The starting design was a 126-residue nanobody directed at a succinylglutamate desuccinylase/aspartoacylase catalytic domain-containing protein from Bradyrhizobium cytisi.

Target sequence: MQTDPSVILPLCDVVVDLHSGGKTMQFKPFACIHKLEDRKLQARSLELLLAFGAPCSLVLEEIDNGGMLDTTVEQSGKLFLAAELGGGGSASATTVSIADRGLRNVLCHLGIVHGKSALVDGEQAVLDTSAAGAYLHSNHDGLFEMLAELGQVVRAGDPIAQVHSLTDPSQEPIIYKSNGDGVLIGRHFPGLIKQGDFLALVAAPQVKWRNEFLS

Starting nanobody: QVQLVESGGGLVQAGGSLRLSCAVSGRTSSIGAVGWFRQAPGKEREFVATIIRKDGNTLYADSVKGRFTISRDTAKNMVFLQMNSLKIEDTALYYCAVAASNPFFGLTRPDNYNYWGQGTQVTVSS

This is the structural model for those sequences.
């Protein structure tokens, strides 16, 4: 996508990939790693994720679109971290600052740069997408309206968005609600949505990542 | 790697029914959605129905709503397409396809599906 720039930093044993979410999505800025089968590699990945210190830290199941860089790097035994820095086809001063601080923190974590990591307030939760219904997709065409804010903590049943009919303005909008508790980290952008399009992502904190992999 | 095998196609008279099956094998933990697509001669591959693995939510093309039902048997890693009230325009090669577990892209677009079966022919006669 023309507006989804990626920066790949081969740091010896580590690749960091910086994304903007493109024209059709917006995100609360997050860094992410994959769920991995190699437990030692998983533990190192989690340490890297938390060192980056993005506003949200997320573990994803692999998205297998064939030949993806993240899969290739991980199959070679190297660490892969990605950051998703907002979306809507633009960068902001805030998202550039998140990227700059996160990259410096990674370099400090790896011992490549001398200095102190920028502090992250409080203990960082690790979110994942393992809960059923974390991804919402539209069942309708229409005008998309957000009812919750990126970064908002939501509970099951909370309204997330609604879709207005463009063919029958007297029809009540269709309300989409969160399927579970979590943090709203992604949304559809721009104003028109079609059936099957990504609508929202709600990711939940999972204590297992800290309990099983971080000492 | 995921492998998909469709079955259940055949010849049926208009107004009749068929049930297609898709056996999914391989690395099933990464599956986000399983969809059915179809392609008539001289036309592009088009969306029919999809089911999201984690929660069972379904999407249908407008042309098949009310006539087709997608379902699954998670214990057997099977996905089914029940096709009722078949029309001549439903004649096509029907494909089963898998999208990854984290699809930020639209689920009605073939380009967003990573693995495909070989297809099973459905022919509806007058």
């Amino acid at each position: 996508m023309q507006t989804d720039p990626s920066v790949i930093l081969p740091l010896c044993d580590v690749v960091v990939d910086l994304h903007s979410g493109g024209k059709t999505m917006q995100f609360k800025p997050f860094a992410c790693i994959h769920k991995l089968e190699d437990r030692k590699l998983q533990a190192r990945s989690l340490e890297l994720l938390l060192a980056f210190g993005a506003p949200c830290s997320l573990v994803l199941e692999e998205i297998d679109n064939g030949g993806m860089l993240d899969t290739t790097v991980e199959q070679s035994g190297k660490l892969f971290l990605a950051a998703e820095l907002g979306g809507g086809g633009s960068a902001s001063a805030t998202t550039v600052s998140i990227a700059d601080r996160g990259l410096r923190n990674v370099l400090c974590h790896l011992g490549i740069v001398h200095g102190k990591s920028a502090l992250v307030d409080g203990e960082q939760a690790v979110l994942d997408t393992s809960a059923a219904g974390a991804y919402l997709h539209s069942n309708h065409d229409g005008l998309f309206e957000m009812l919750a804010e990126l970064g908002q903590v939501v509970r099951a049943g909370d309204p997330i968005a609604q879709v207005h009919s463009l063919t029958d303005p007297s029809q009540e909008p269709i309300i989409y609600k969160s399927n579970g508790d979590g943090v709203l980290i992604g949304r559809h952008f721009p104003g028109l949505i079609k059936q099957g399009d990504f609508l929202a992502l709600v990711a939940a904190p999972q204590v297992k990542w800290r309990n099983e992999f971080l000492s | 790697q995921v492998q998909l095998v469709e079955s259940g196609g055949g010849l049926v008279q208009a107004g009749g029914s068929l049930r297609l099956s898709c056996a999914v094998s391989g690395r099933t933990s990464s599956i986000g959605a399983v969809g059915w697509f179809r392609q008539a001669p001289g036309k592009e591959r088009e969306f029919v129905a999809t089911i999201i693995r984690k929660d069972g939510n379904t999407l249908y093309a407008d042309s098949v709503k009310g006539r087709f039902t997608i379902s699954r048997d998670t214990a057997k890693n099977m996905v089914f397409l029940q096709m009722n009230s078949l029309k001549i325009e439903d004649t096509a090669l029907y494909y089963c396809a898998v999208a990854a577990s984290n699809p930020f892209f639209g689920l009605t677009r073939p380009d967003n599906y990573n693995y495909w079966g070989q297809g099973t022919q459905v022919t509806v006669s007058s």

All structures and binding outcomes described here were computed, and none was measured in an assay. Residues are numbered sequentially along each chain, without an antibody numbering scheme.

The nanobody sat on the target mainly through CDR3. In that loop, F104 lay against target M25, F27, Y135 and F198, A100 against I63, and L107 against H137, while the backbones of P103 and L107 hydrogen-bonded to target H137 and G196, respectively. In CDR2, K54 reached target T129, S130 and A132, and L59 rested on target N139. Framework Y60 made a backbone hydrogen bond to target Q195, and R27 of CDR1 formed a salt bridge with target E37. This was the first working design, the running best against which each mutant was ranked.

## Mutant 1: D55S

With D55S applied, binding to the target was predicted to be maintained. In CDR2, the aspartate had only grazed target A132, G133 and N179, and serine grazed A132 alone. Although binder K54 gained a salt bridge with target E62, the ranking hardly moved, and the change was not kept.

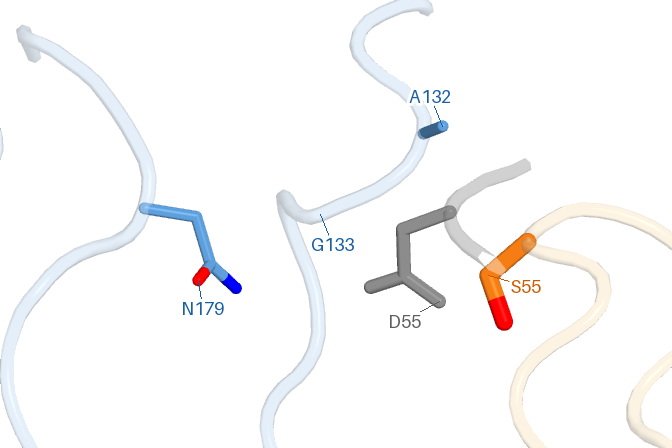
D55S near target A132, G133 and N179, with the old side chain gray, the new one orange and target residues blue. Throughout, dashed lines are the polar contacts of just the one model drawn; some don't hold up in repeat predictions, and the text doesn't count them.

## Mutant 2: S29K

The model indicated that S29K left the interface about as strong as before. The CDR1 serine had no stable partner, whereas lysine formed a salt bridge with target E37. Binder D55 and T108 also gained contacts with target G133 and Q195, respectively. Ion pairs often barely repay the cost of shedding water, which may explain the lack of benefit. The working design stood.

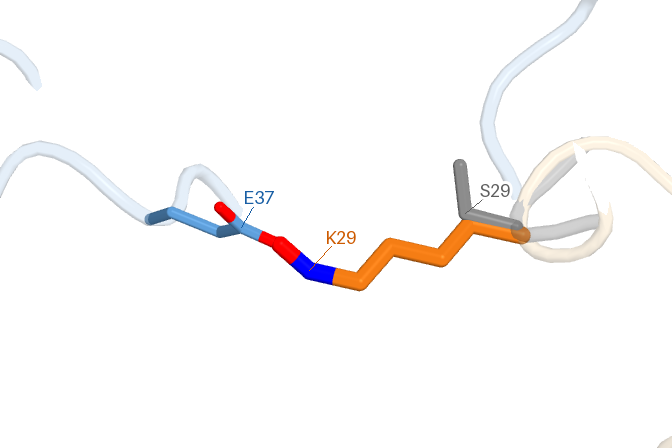
S29K beside target E37, with the old binder laid onto the new pose.

## Mutant 3: N102Q+Y115K

The N102Q+Y115K pair was neutral with respect to predicted affinity. Both CDR3 positions remained marginal: Q102 skimmed target L60 and Y135 in addition to the asparagine's neighbour I63, and position 115 exchanged a faint contact with target D64 for one with N65. Binder T108 gained a hydrogen bond to the backbone of target Q195. Neither change was retained.

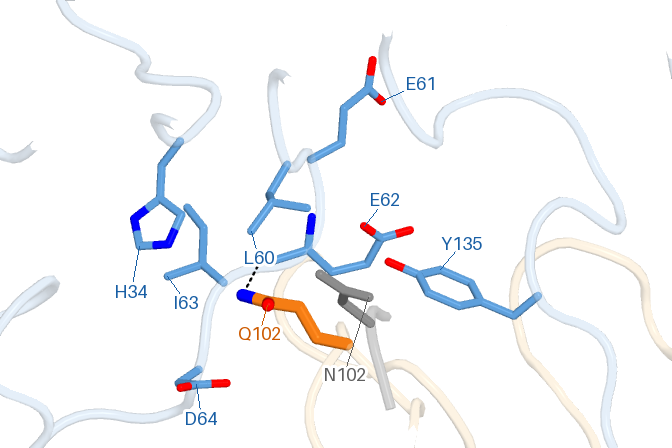
N102Q among target residues including L60, I63 and Y135.

## Mutant 4: L59V

With L59V in place, modelled binding was reduced. The CDR2 leucine had packed against target N139, and the shorter, β-branched valine may have been unable to reach it. The mutant could not be placed on the target with confidence, so no new contacts were available to check this inference. Leucine stayed.

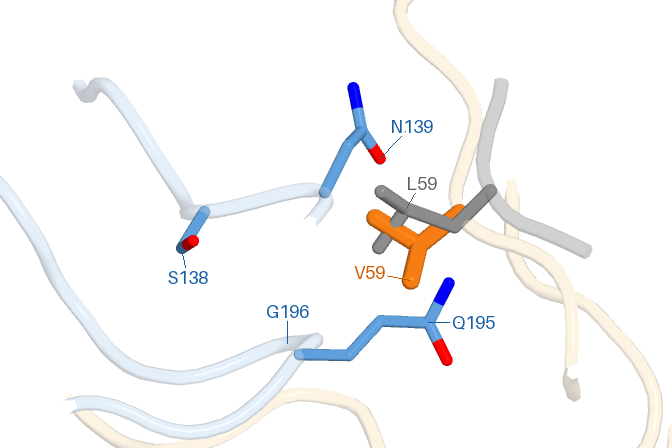
L59V with target S138, N139, Q195 and G196.

## Mutant 5: K54T

According to the model, K54T left binding essentially intact. Lysine had hydrogen-bonded to the backbone of target T129 and lain against S130 and A132, while the shorter threonine merely brushed A132. These CDR2 contacts therefore appeared dispensable, but removing them brought no advantage, and K54 remained.

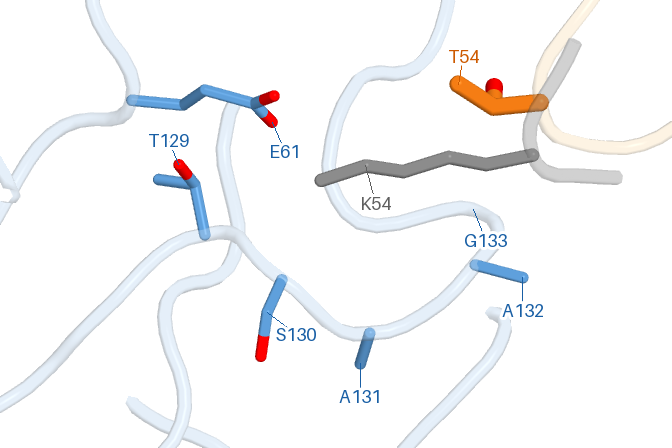
K54T beside target E61 and the stretch from T129 to G133.

## Mutant 6: R53V

The R53V substitution made little difference to computed affinity. Neither arginine nor valine held a lasting contact with the target, which probably explains why this CDR2 position could lose both length and charge. The working design was unchanged.

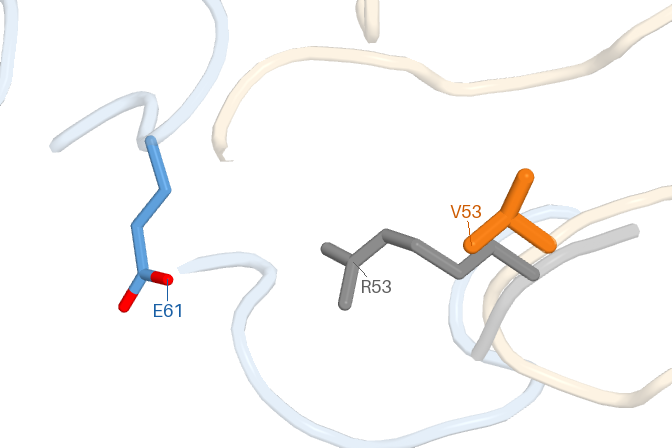
R53V shown with target E61.

## Mutant 7: N114T

With N114T applied, binding was expected to stay about level. Asparagine and threonine alike made only glancing contact from CDR3 to target N65. Binder T108 settled against target Q195 and hydrogen-bonded to its backbone, without evident benefit. The change was not carried forward.

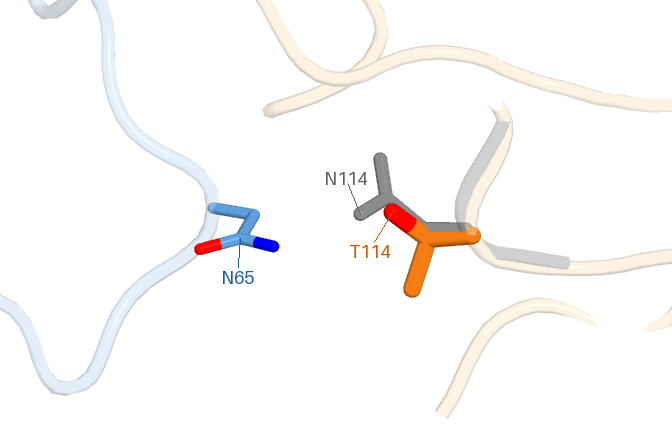
N114T near target N65, with the old binder superposed on the new pose.

## Mutant 8: T108H+N114T

In the model, T108H+N114T weakened the interface. The original T108 had lightly touched target Q195 and G196, and N114 had skimmed target N65, but the mutant yielded no reliable pose. Because N114T alone had been neutral, histidine was the likelier cause, perhaps because its ring fitted poorly beside the target loop. Both changes were set aside.

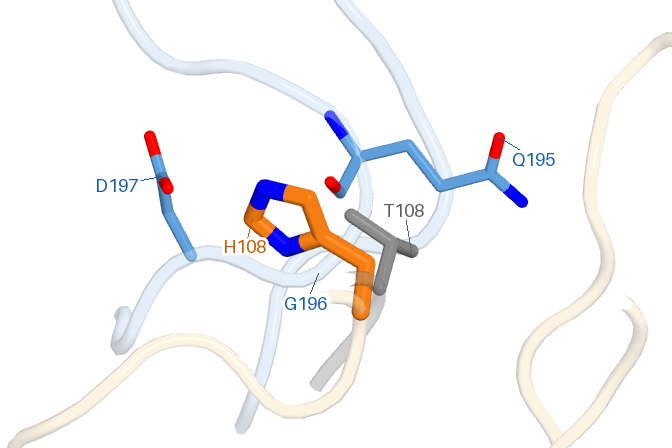
T108H beside target Q195, G196 and D197.

## Mutant 9: F104I

The F104I substitution was predicted to be neutral for affinity. At this CDR3 position, isoleucine preserved the packing against target M25, Y135 and F198 but lost that against F27. The largely hydrophobic patch seemed able to accept an aliphatic side chain in place of a ring. The working design kept phenylalanine.

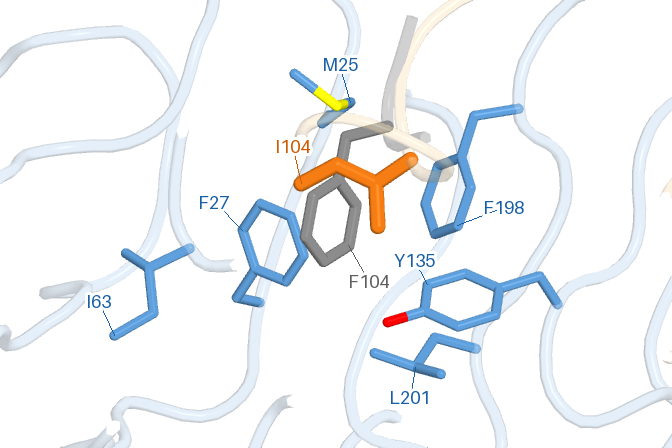
F104I among target M25, F27, I63, Y135, F198 and L201.

## Mutant 10: S101G

With S101G introduced, predicted binding was enhanced. Serine had grazed target E61, E62 and Y135, and glycine grazed only E62. The new contacts lay elsewhere: binder P103 packed against target H137, and binder D55 hydrogen-bonded to the backbone of target G133. Glycine's small size and backbone freedom may have let CDR3 settle more comfortably. This mutant became the working design.

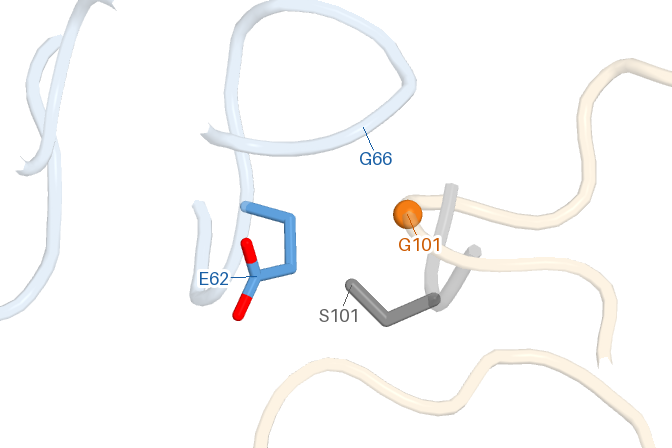
S101G with target E62 and G66, the old binder overlaid on the new pose.

## Mutant 11: D55Q+P103I

The model found that D55Q+P103I weakened the interface. Aspartate had rested on target A132 and bonded to the G133 backbone; glutamine hydrogen-bonded to the backbones of target A131, G133 and A134 and packed against Y135. Isoleucine kept proline's contact with target Y135 and its backbone bond to H137, but no longer packed against that histidine.

Elsewhere, binder K54 and N102 lost hydrogen bonds to target T129 and Y135, and binder F104 parted from target L201. Removing proline may have loosened CDR3, although neither change was tried alone. Both were dropped.

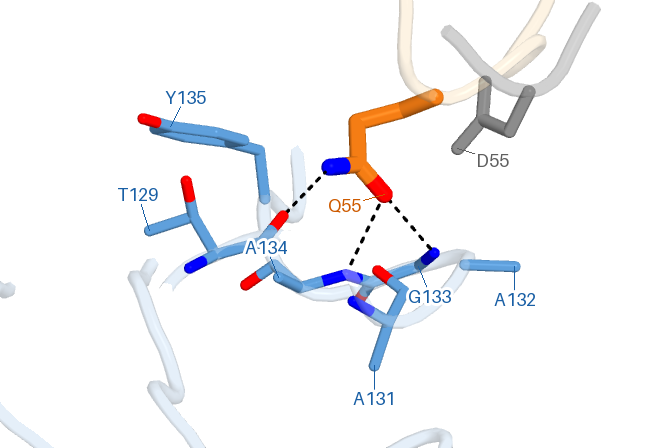
D55Q beside target T129 and the stretch from A131 to Y135.

## Mutant 12: G32Y

The G32Y substitution enhanced predicted affinity. Where glycine had made no persistent contact, tyrosine reached from CDR1 to pack against target Y135 and H137 and hydrogen-bond to the latter. An aromatic ring with a polar tip plausibly suited these two polar rings.

Binder K54 gained a salt bridge with target E62 and packing against A132, while binder P103 traded packing on target H137 for E62. The bond from binder N102 to target Y135 was lost. G32Y joined S101G in the working design.

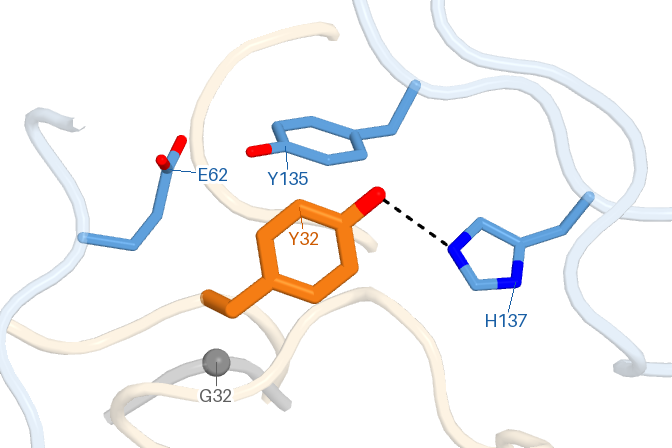
G32Y with target E62, Y135 and H137.

## Mutant 13: F105K+G106N

With F105K+G106N applied to CDR3, computed binding improved. Phenylalanine had lain against target Q2, whereas lysine only brushed target H137 and G196. Glycine had scarcely met target G196 and D197, but asparagine packed against both and hydrogen-bonded to D197 and the Q195 backbone. Binder T108 lost its own bond to that backbone.

The amide looked well matched to this polar loop, but the contributions of the two changes could not be separated. Both entered the working design.

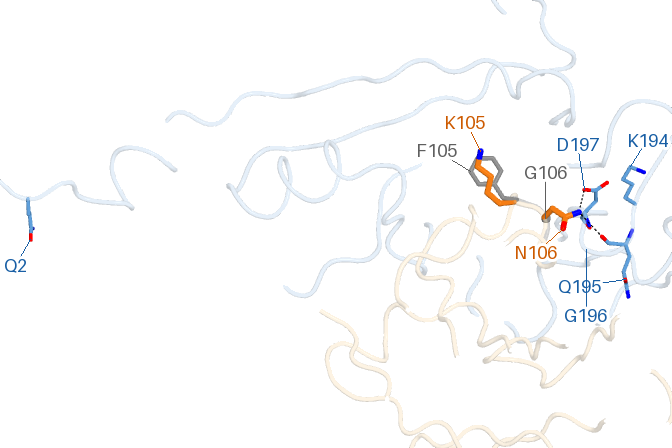
F105K+G106N with target Q2 and the loop from K194 to D197.

## Mutant 14: D55S+N114K

The model suggested that D55S+N114K left interface strength much the same. Serine kept aspartate's packing against target A132 but not G133, and lysine replaced a faint contact with target N65 by a salt bridge to D64. Binder K54 lost its hydrogen bond to target T129. These effects may have cancelled or simply been small, and the pair was not adopted.

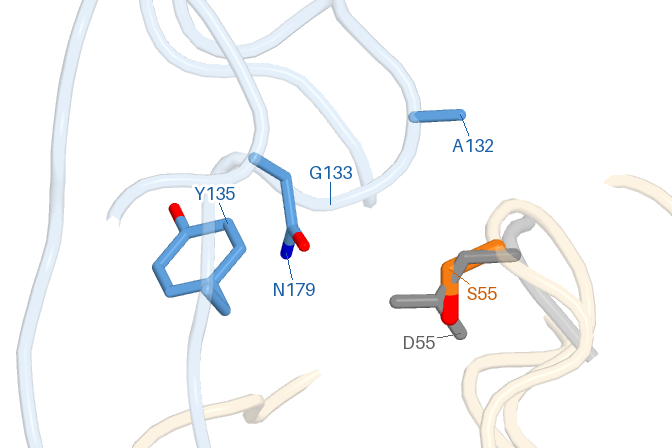
D55S with target A132, G133, Y135 and N179.

## Mutant 15: R53W

The R53W substitution was neutral for modelled affinity. Like arginine and valine before it, tryptophan found no steady partner on the target, again suggesting that this side chain played little part in recognition. Arginine was retained.

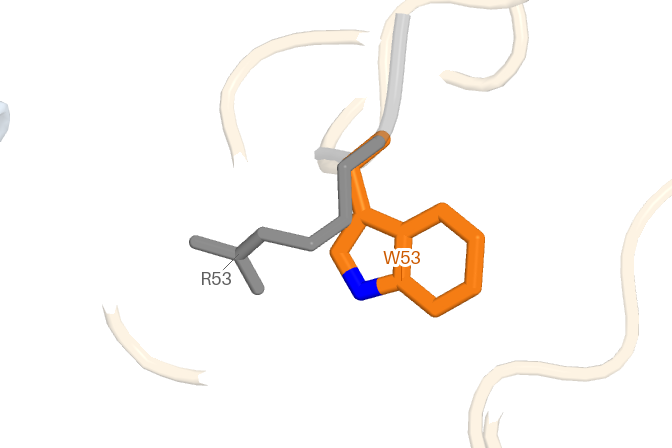
R53W, with no target residue close enough to be drawn.

## What the predictions favored

The best design of the series carried G32Y+S101G+F105K+G106N. It ranked far above the start in predicted binding, and its interface was modelled with confidence.

Final nanobody: QVQLVESGGGLVQAGGSLRLSCAVSGRTSSIYAVGWFRQAPGKEREFVATIIRKDGNTLYADSVKGRFTISRDTAKNMVFLQMNSLKIEDTALYYCAVAAGNPFKNLTRPDNYNYWGQGTQVTVSS

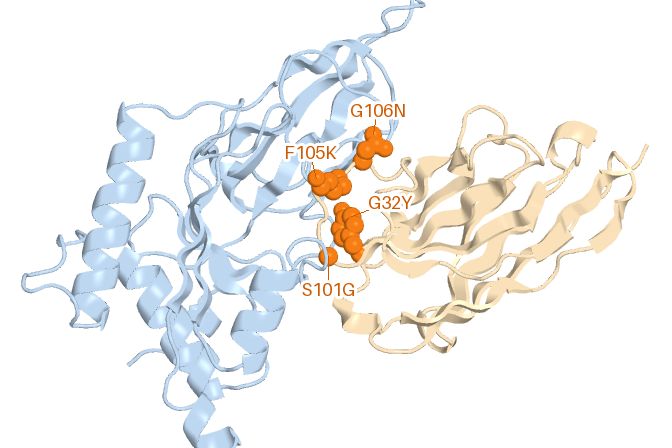
The whole final complex, with the target pale blue, the binder pale orange and side chains that differ from the start as orange spheres.

The predictions favored a binder that covered target Y135 and H137 while holding the loop from Q195 to D197. On the binder, this meant a hydrogen-bonding aromatic residue at 32, glycine at 101, and a sizeable hydrophobic side chain at 104, where phenylalanine or isoleucine served against target M25, Y135 and F198. Asparagine at 106, tested only alongside lysine at 105, supplied polar bonds to the target loop. Binder P103 and L107 contributed packing and backbone hydrogen bonds, while binder T58, L59 and Y60 met target N139 and Q195.

The predictions argued against shortening binder L59 to valine, against the D55Q+P103I pair, and probably against histidine at 108. They were largely indifferent to the replacements tried at binder positions 29, 53, 54, 102, 114 and 115, and a new salt bridge did not by itself signal a better design.